# Reading a Helical Minibinder Against a TIR Domain, One Substitution at a Time

The target is a TIR domain-containing protein from Pseudomonadota, and the binder is a 74-residue helical minibinder.

Target sequence: MAESLFRIQTRTQFHEALLAAIEEAAYGGWPELRLCDGDYADWPLGDRRFVAALERWVTSRRRLVLLASTFDDVARRHARWVAWRKPWSHVVECRVNEEASELPCLLHAPGNLHLELVDRTTYRGTVSRERSDLVRGREIFDAVLQRSMPAFPATTAGL

Starting binder sequence: GFEEAERELEEARRRIARISNPDIRSFREWNAATARNLLARARRAGSPEERRRYLRKAEGLVALLEALVERYEN

The two are predicted to dock like this:
């Protein structure tokens, strides 16, 4: 079988893979996207193209979960995402986990795609459609989600 | 259909080959290879339902590649 895994080796590939995941989710009508990172500081959340892809994807029947150690950088750096998110508070759930010493850096679409960085400083990671990686990715996210609590409410999130 | 998806994929592959940034080019080549494999699976499928499933997945990746090309070129 042809390779179902791509090795991320650069920041450009990380950003391209994140955008591509949202675009694929929009075309495919994927019901759920799960994001995790310590702070999202170097994610393209506020990039015009990224927000536009989210807008094409979102409906009232979708679910987007952001898990982080802090949302300070999201609030400070990603103004377009914060503004986009405000009318979607019933779709977008932000959660904080302060117990883990280091959160995984990942995007997980249940049953569809798992994107993960193993080294944030060198941007080494993978994008995979392999079933074993999809199962593992779900389990990784669920474990960190279990010890999280609600954060970054939509009504005042842009402040 | 199947023949249209193959034509669109080959056109996308030619555009990807012209991308100057090797990081972007290699990632999109991976998605194109995945789409090609899905089309091959659809061609070999043992049932119409299985063929339709693989074809839809391939069409989705071709559409993804077209959207990403539009973003990159603009």
């Amino acid at each position: 079988m042809a390779e179902s895994l791509f090795r991320i080796q650069t920041r450009t590939q990380f950003h391209e893979a994140l955008l591509a995941a949202i675009e694929e989710a929009a075309y495919g009508g994927w019901p759920e996207l799960r994001l995790c990172d310590g702070d999202y500081a170097d994610w393209p959340l506020g990039d015009r193209r990224f927000v536009a892809a989210l807008e094409r994807w979102v409906t009232s029947r979708r679910r987007l979960v952001l898990l982080a150690s802090t949302f300070d950088d999201v609030a400070r750096r990603h103004a377009r995402w914060v503004a986009w998110r405000k009318p979607w508070s019933h779709v977008v759930e932000c959660r904080v986990n302060e117990e883990a010493s280091e959160l995984p850096c990942l995007l997980h679409a249940p049953g569809n795609l798992h994107l993960e960085l193993v080294d944030r400083t060198t941007y080494r990671g993978t994008v995979s459609r392999e079933r074993s990686d999809l199962v593992r990715g779900r389990e990784i996210f669920d474990a960190v989600l279990q010890r999280s609590m609600p954060a970054f409410p939509a009504t005042t999130a842009g402040l | 259909g199947f023949e249209e998806a193959e034509r669109e994929l080959e056109e996308a592959r030619r555009r990807i080959a012209r991308i100057s940034n090797p990081d972007i080019r290699s990632f999109r080549e991976w998605n194109a290879a995945t789409a090609r494999n899905l089309l091959a699976r659809a061609r070999r499928a043992g049932s119409p339902e299985e063929r339709r499933r693989y074809l839809r997945k391939a069409e989705g990746l071709v559409a993804l590649l077209e959207a990403l090309v539009e973003r990159y070129e603009n």

## The site and the two helices that meet it

The binder approaches with its helices 2 and 3. On the target, the site combines helix residues (among them T12, Q13, E16, A17, A20, E23, E24 and Y27), strand residues L5, F6 and V127, and loop residues T10 and R129. It therefore offers a greasy patch, several acidic side chains and a few polar partners.

Nothing here was made or tested in a laboratory: structures and binding effects alike are computed predictions. Each design below carries several substitutions and is compared with the parent, the best design so far. It becomes the new parent only if it scores above the old one.

## The aromatic face of helix 2

The first design carries F27L, T34N and N37G. In the parent, the binder's F27 packs against target residues F6, E16, A17 and A20; T34 only grazes E3 and R129, and N37 has no lasting contact. The design scores below the parent, which stays. L27 loses A20 and N34 now rests on R129, while the binder's N31 loses its hydrogen bond to R129. Leucine's smaller size may contribute, but three changes are mixed together.

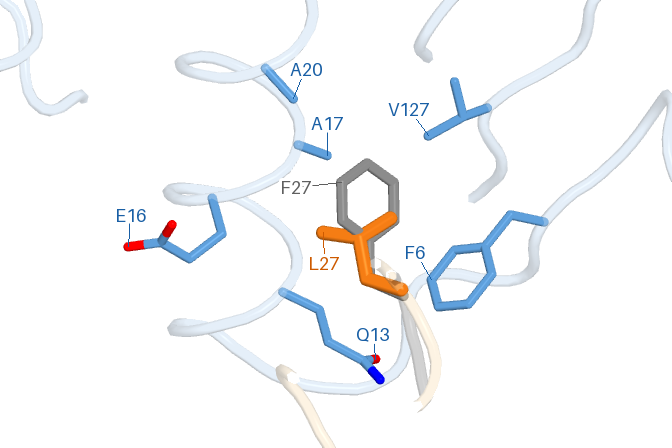
F27L near target residues F6, E16, A17 and A20, with the old side chain gray, the new one orange and the target blue. Throughout, dashed lines are the polar contacts of just the one model drawn; the text follows the consensus of the predictions, so the two can differ.

Next come W30E, R41L and R71L. The binder's W30 packs on S4, L5, F6, V127 and R129, and its side chain hydrogen-bonds to the backbone of E3 and L5. R71 lies against R49, and R41 touches nothing steadily. This design is predicted to destabilize the complex severely, so the parent is kept. The model cannot place the new side chains reliably; a charged glutamate probably suits the greasy L5 and F6 poorly.

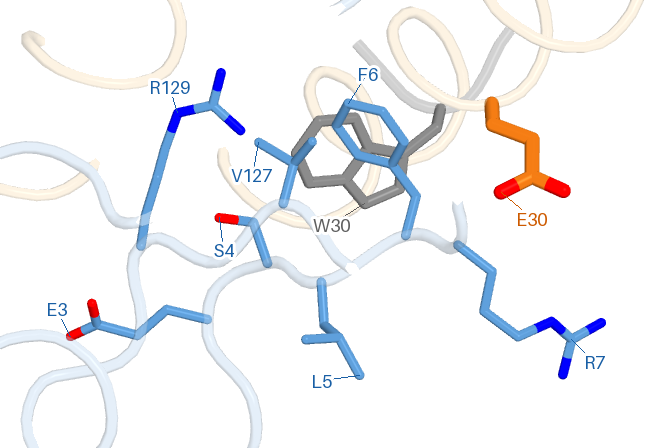
W30E beside target residues L5, F6, V127 and R129.

Another design combines F27H, A63E and R71Q, with A63 starting against the target's Y27. It is expected to hurt binding badly, and the parent stands. H27 keeps only F6 and A17, E63 still meets Y27, and Q71 gives up R49 for a hydrogen bond to E23. Histidine is more polar than phenylalanine, a likely handicap on this patch.

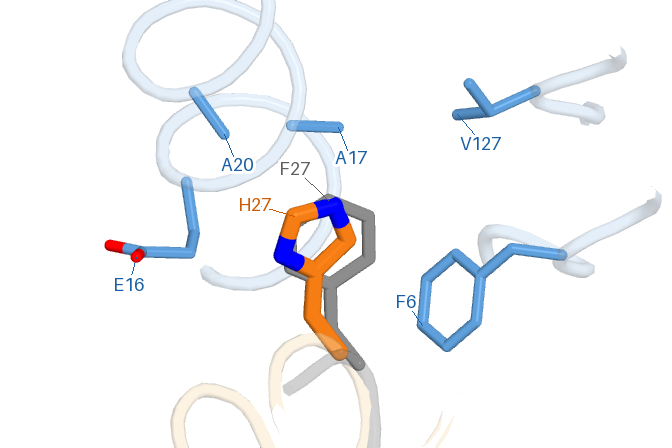
F27H facing target residues F6, E16, A17 and A20.

I24Y, F27W and R71K are then tried together. The parent's I24 packs on T12 and E16. The predicted effect is strongly negative, and the parent remains. Y24 keeps both contacts; W27 loses E16 but reaches V127; K71 forms a salt bridge with E23, though it sits near the target's like-charged R56. Elsewhere, D23's backbone hydrogen bond to Q13 disappears. The contacts alone do not account for so large a drop.

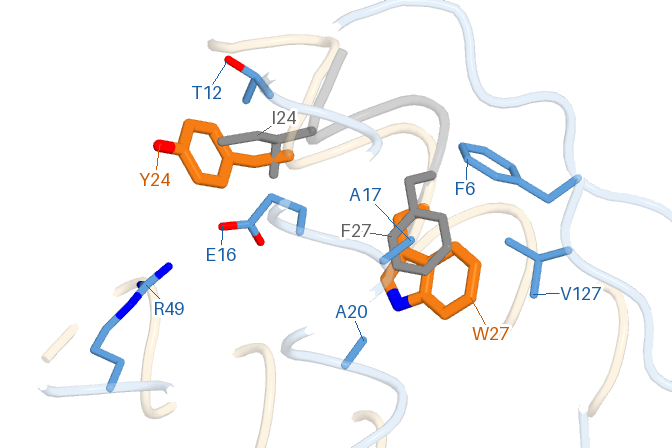
I24Y and F27W among target residues F6, T12, E16, A17, A20 and V127.

## The first turn of helix 2 and the face of helix 3

D23H, N37A and E59G move attention to the start of helix 2. The parent's D23 hydrogen-bonds to T10, packs on T10, T12 and Q13, and makes a backbone hydrogen bond to Q13; E59 only brushes Y27. The design scores far below the parent and is dropped. H23 keeps the backbone bond but loses T12 and the hydrogen bond to T10, while A37 gains E3. Losing that polar link may matter, though the other changes cloud the case.

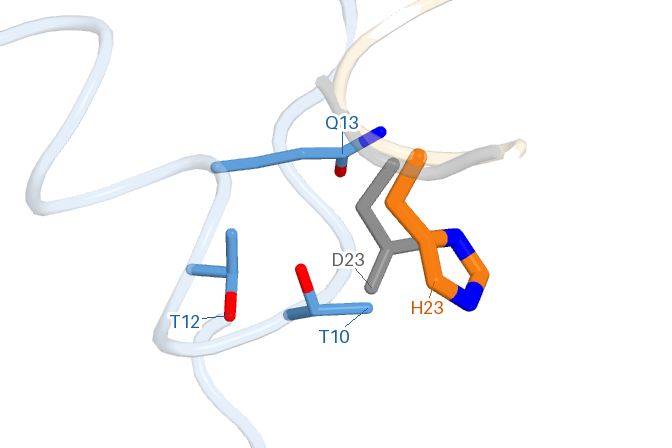
D23H at target residues T10, T12 and Q13.

The following design has S26A, L61A and R71F. S26 hydrogen-bonds to Q13, and L61 packs on E24. By the score it is far inferior, leaving the parent in place. A26 has no hydrogen bond, A61 no longer reaches the target, and F71 still lies on R49. Alanine is smaller than leucine and less polar than serine, so both losses are plausible contributors.

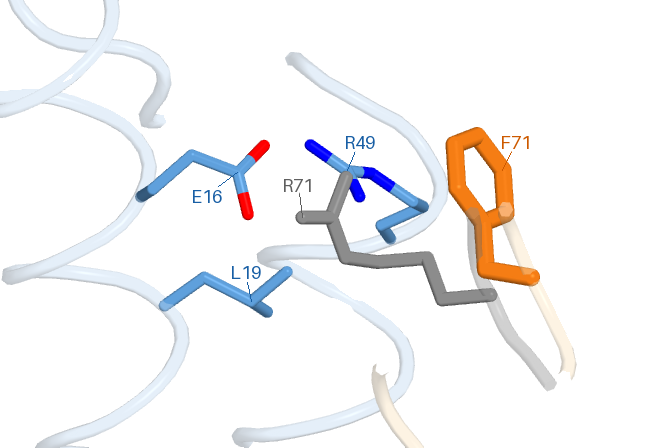
R71F near target residues E16, L19 and R49.

W30M, G60W and L61H come together next. W30 has the broad strand contacts described above, G60 slightly touches Y27, and L61 meets E24. The complex is predicted to be much less stable, and the parent is retained. No trustworthy placement emerges for the new residues, so contacts cannot explain the result. Methionine does lack tryptophan's aromatic ring and its hydrogen-bonding group.

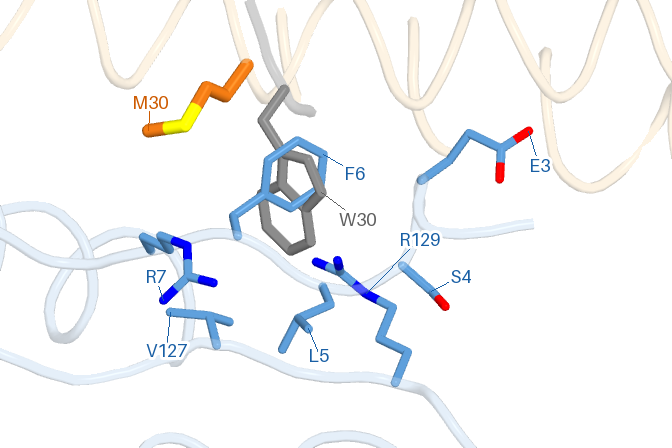
W30M beside target residues S4, L5, F6, V127 and R129.

D23F, G60L and R71E follow, replacing the parent's polar link to T10, a glancing touch on Y27 and a contact with R49. This design also falls far below the parent, which is unchanged. Its interface is not confidently modelled. One reasonable inference is that phenylalanine cannot replace aspartate's hydrogen bond to T10.

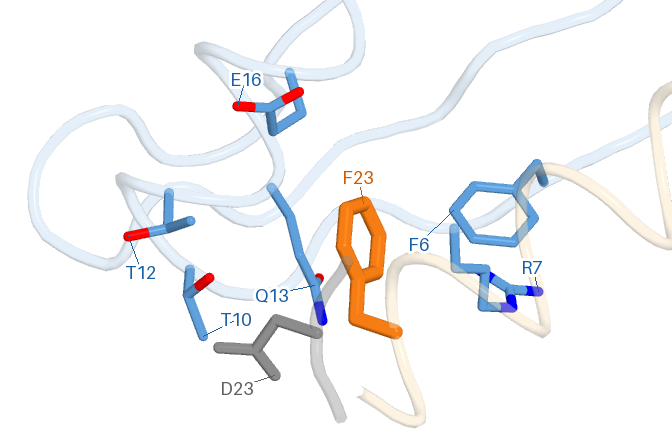
D23F around target residues T10, T12 and Q13.

D23N, F27T and Y72R alter both ends of the contact surface. D23 and F27 have the contacts already given, and Y72 lightly touches R49. The predicted effect is again strongly negative, and the parent holds. The model offers no dependable arrangement. Threonine is smaller and more polar than phenylalanine, and arginine brings positive charge towards R49; either could contribute.

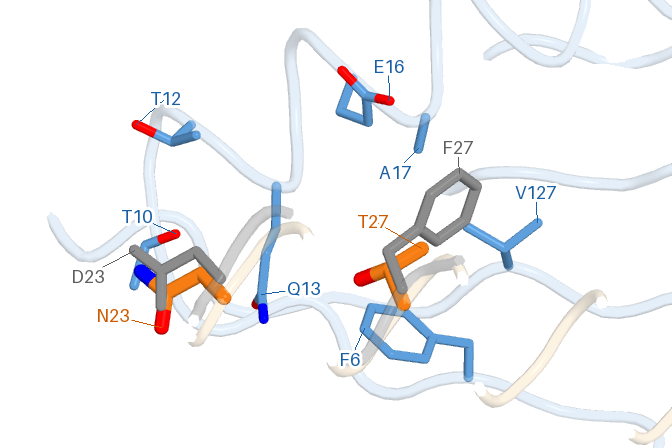
D23N and F27T, laid onto the earlier design's pose, near target residues F6, T10, T12, Q13, E16 and A17.

## From the strand patch to the helix 3 edge

F27W appears again, now with T34N and L64Y. The parent's L64 packs on A20 and E23. The design scores below the parent, so nothing carries forward. W27 keeps every F27 contact and adds V127, and Y64 adds E24, but D23's backbone bond to Q13 and I24's contact with T12 are lost. More contacts do not bring a better score here, and the list does not show why.

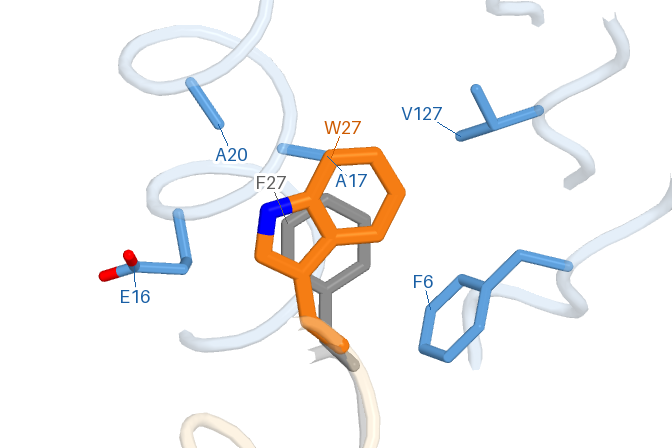
F27W against target residues F6, E16, A17, A20 and V127.

W30Y, T34A and L61I are combined next. They replace the broad W30 contact, T34's light touch on E3 and R129, and L61's packing on E24. This design is superior by the score and becomes the new parent. Y30 packs on just L5 and F6, A34 grazes R129, and I61 shifts to R129. Tyrosine keeps an aromatic ring on the greasy patch while adding a hydroxyl, which may help, but the three changes share the credit.

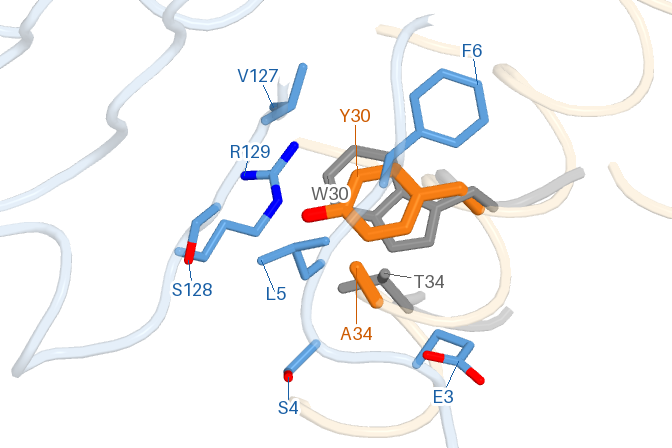
W30Y and T34A near target residues E3, L5, F6, V127 and R129.

From this parent, the next design takes R28H, G60A and A63K. R28 forms a salt bridge with E16, G60 brushes E24 and Y27, and A63 packs on Y27. The combination is expected to help, and it becomes the parent in turn. H28 keeps E16 through a hydrogen bond and packing; A60 and K63 both pack on Y27. The binder's K57 also gains a hydrogen bond to N112. Alanine's added methyl may favor the Y27 contact, although no single substitution can be credited.

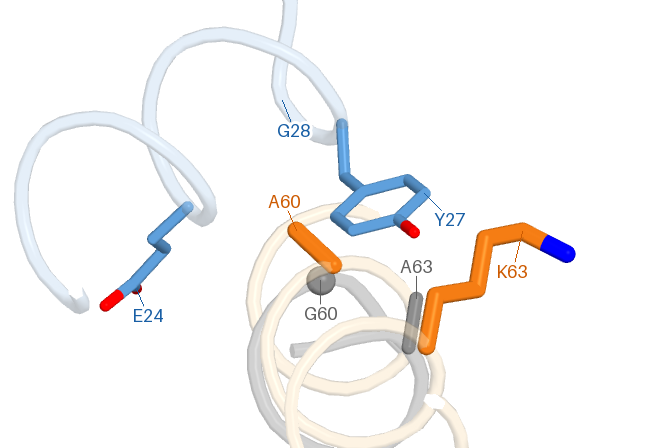
G60A and A63K near target residues E24, Y27 and G28.

## Tight spots along helix 2

F27W, A33N and I61D are made in this new parent, where A33 packs on E3 and I61 on E24 and R129. The design scores far below it and is not carried forward. The new residues have no reliable pose. I61D may suffer because it sets a negative charge where the parent has a greasy side chain near E24.

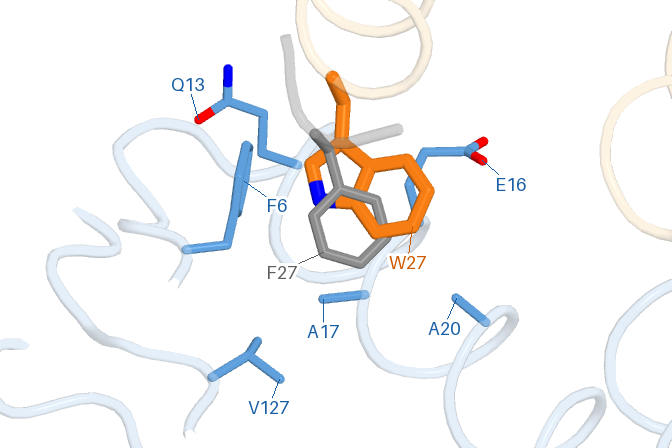
F27W by target residues F6, E16, A17, A20 and V127.

I24P, N37K and A60V are next, with I24 on T12 and E16, N37 grazing S4, and A60 on Y27. The score is essentially level with the parent's, so the parent stays. P24 loses T12, K37 brushes A2 and E130, and V60 spreads over E24, Y27 and G28. Meanwhile K57 loses its hydrogen bonds to G111 and N112. Gains and losses may offset one another.

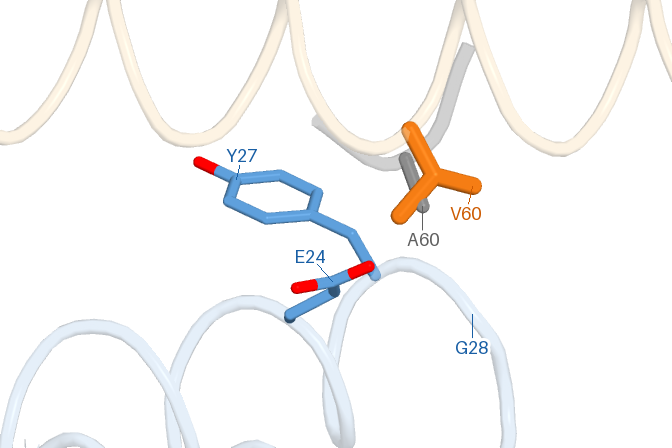
A60V at target residues E24, Y27 and G28.

D23P, F27K and A33L together disturb the T10 link, the greasy F27 contact and the small A33 contact with E3. The complex is predicted to be greatly destabilized, and the parent is kept. Its binding pose is not settled. Lysine's charge is a likely poor match for F6, A17 and A20, but the other two changes may hurt as well.

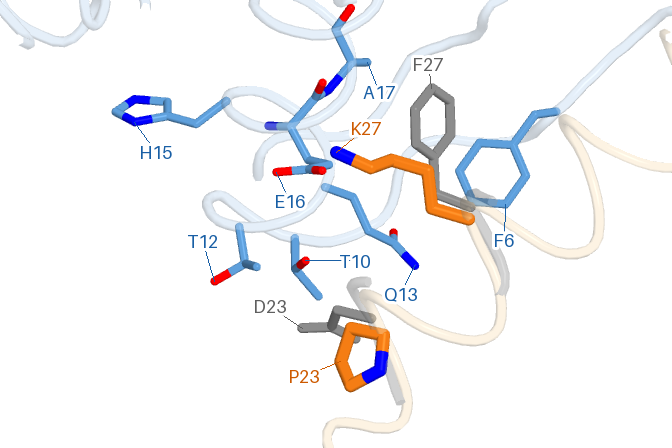
D23P and F27K, laid onto the earlier design's pose, near target residues F6, T10, T12, Q13, E16 and A17.

## Hydroxyls, charges and the remaining contacts

Y30F, I61F and Y72L remove two hydroxyls. In the current parent, Y30 packs on E3, S4, L5, F6 and V127, and its side chain hydrogen-bonds to the backbone of S4 and to R129; Y72 packs on and hydrogen-bonds to E16. The design is far inferior by the score, and the parent remains. F30 keeps most of its packing but neither hydrogen bond, F61 loses E24, and L72 barely reaches E16. The missing hydroxyls are a plausible cause.

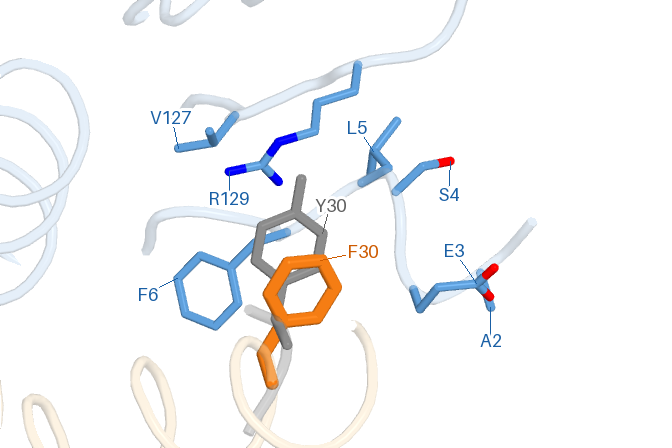
Y30F beside target residues E3, S4, L5, F6, V127 and R129.

I24L, A33P and K63G change residues that pack on T12 and E16, on E3, and on Y27 respectively. This design is expected to hurt binding strongly, so the parent is unchanged. There is no dependable model of the new contacts. Proline often disrupts helices, making A33P a possible culprit, but the test does not isolate it.

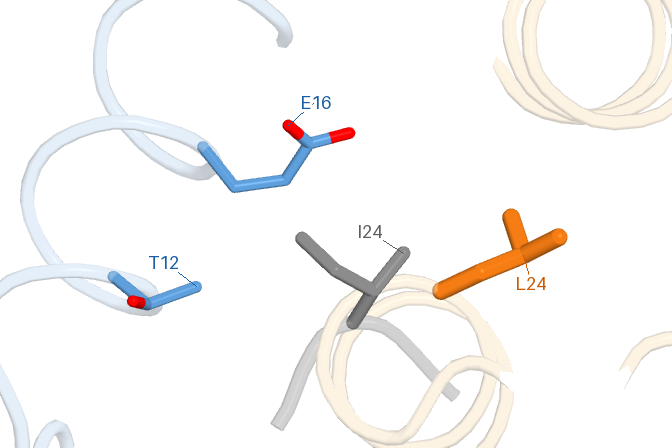
I24L, laid onto the earlier design's pose, by target residues T12 and E16.

S26A, F27L and R56K give a gentler set: S26 hydrogen-bonds to Q13, F27 covers the greasy patch, and the binder's R56 has no steady contact. The score barely moves, and the parent is retained. A26 trades its hydrogen bond for packing on F6, and L27 loses only A20. Leucine is still greasy, which may explain why the change is tolerated here.

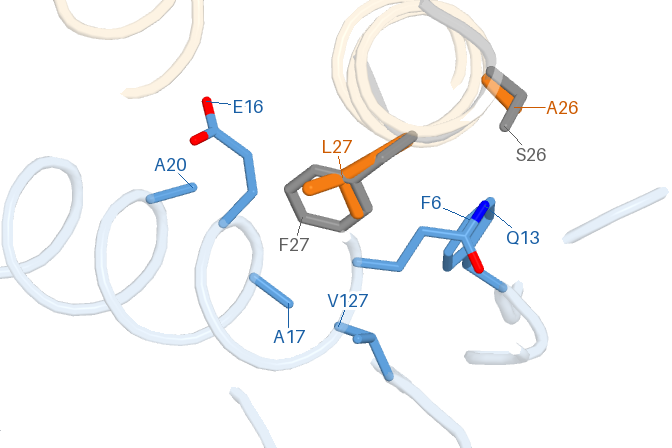
S26A and F27L near target residues F6, Q13, E16, A17 and A20.

Y30K, A60L and Y72K are tested together, replacing Y30's strand contacts, A60's packing on Y27 and Y72's hydrogen bond to E16. The predicted effect is strongly negative, and the parent stands. K30 packs only on F6 and hydrogen-bonds to Q9 and the backbone of R7. L60 gains E24 and G28, while K72 forms a salt bridge with E16 but lies near the like-charged R49. Lysine's lack of an aromatic ring probably costs position 30 much of its packing.

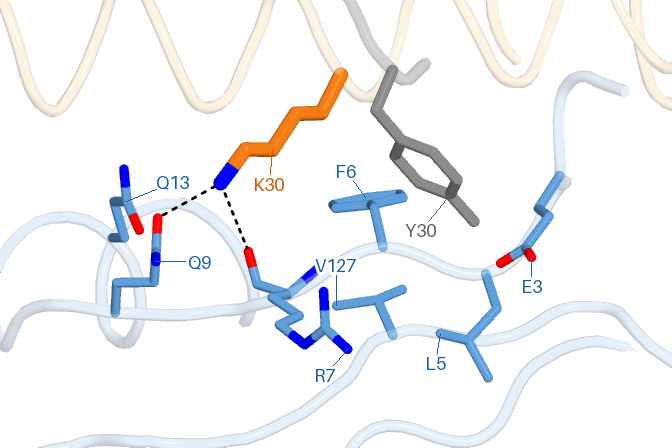
Y30K among target residues L5, F6, R7, Q9 and V127.

## The best design and what this target wants

The overall best is the parent reached with R28H, G60A and A63K, which also carries W30Y, T34A and L61I. It is predicted to bind far better than the starting design.

Final binder sequence: GFEEAERELEEARRRIARISNPDIRSFHEYNAAAARNLLARARRAGSPEERRRYLRKAEAIVKLLEALVERYEN

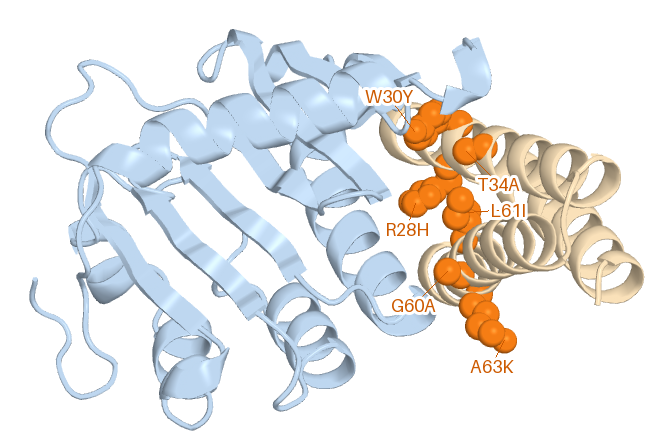
The whole final complex, with the target pale blue, the binder pale orange and the side chains that differ from the start shown as orange spheres.

The predictions favor a greasy residue at binder position 27, facing F6, A17 and A20. Phenylalanine is the safest choice; leucine is level in one design and worse in another. Designs with tryptophan, histidine, threonine or lysine there all score lower, always alongside other changes.

Position 30 wants an aromatic ring with a hydroxyl: tyrosine covers L5 and F6 and bonds to S4 and R129. Designs with glutamate, methionine, phenylalanine or lysine there do poorly. Aspartate at 23 is worth keeping for T10, since every design that replaces it falls far behind.

On helix 3, alanine at 60 and lysine at 63 suit Y27, and valine at 60 appears tolerable. Isoleucine at 61 fits between E24 and R129, while Y72 serves E16. Arginine at 71 sits near acidic E16 and E23, and all five replacements occur in much weaker designs. Alanine at 33 is best left small.

The main things to avoid are charge on the greasy patch, loss of the polar links at 23 and 30, and trust in contact counts alone. Because substitutions were always grouped, these are preferences to test one at a time, not settled rules.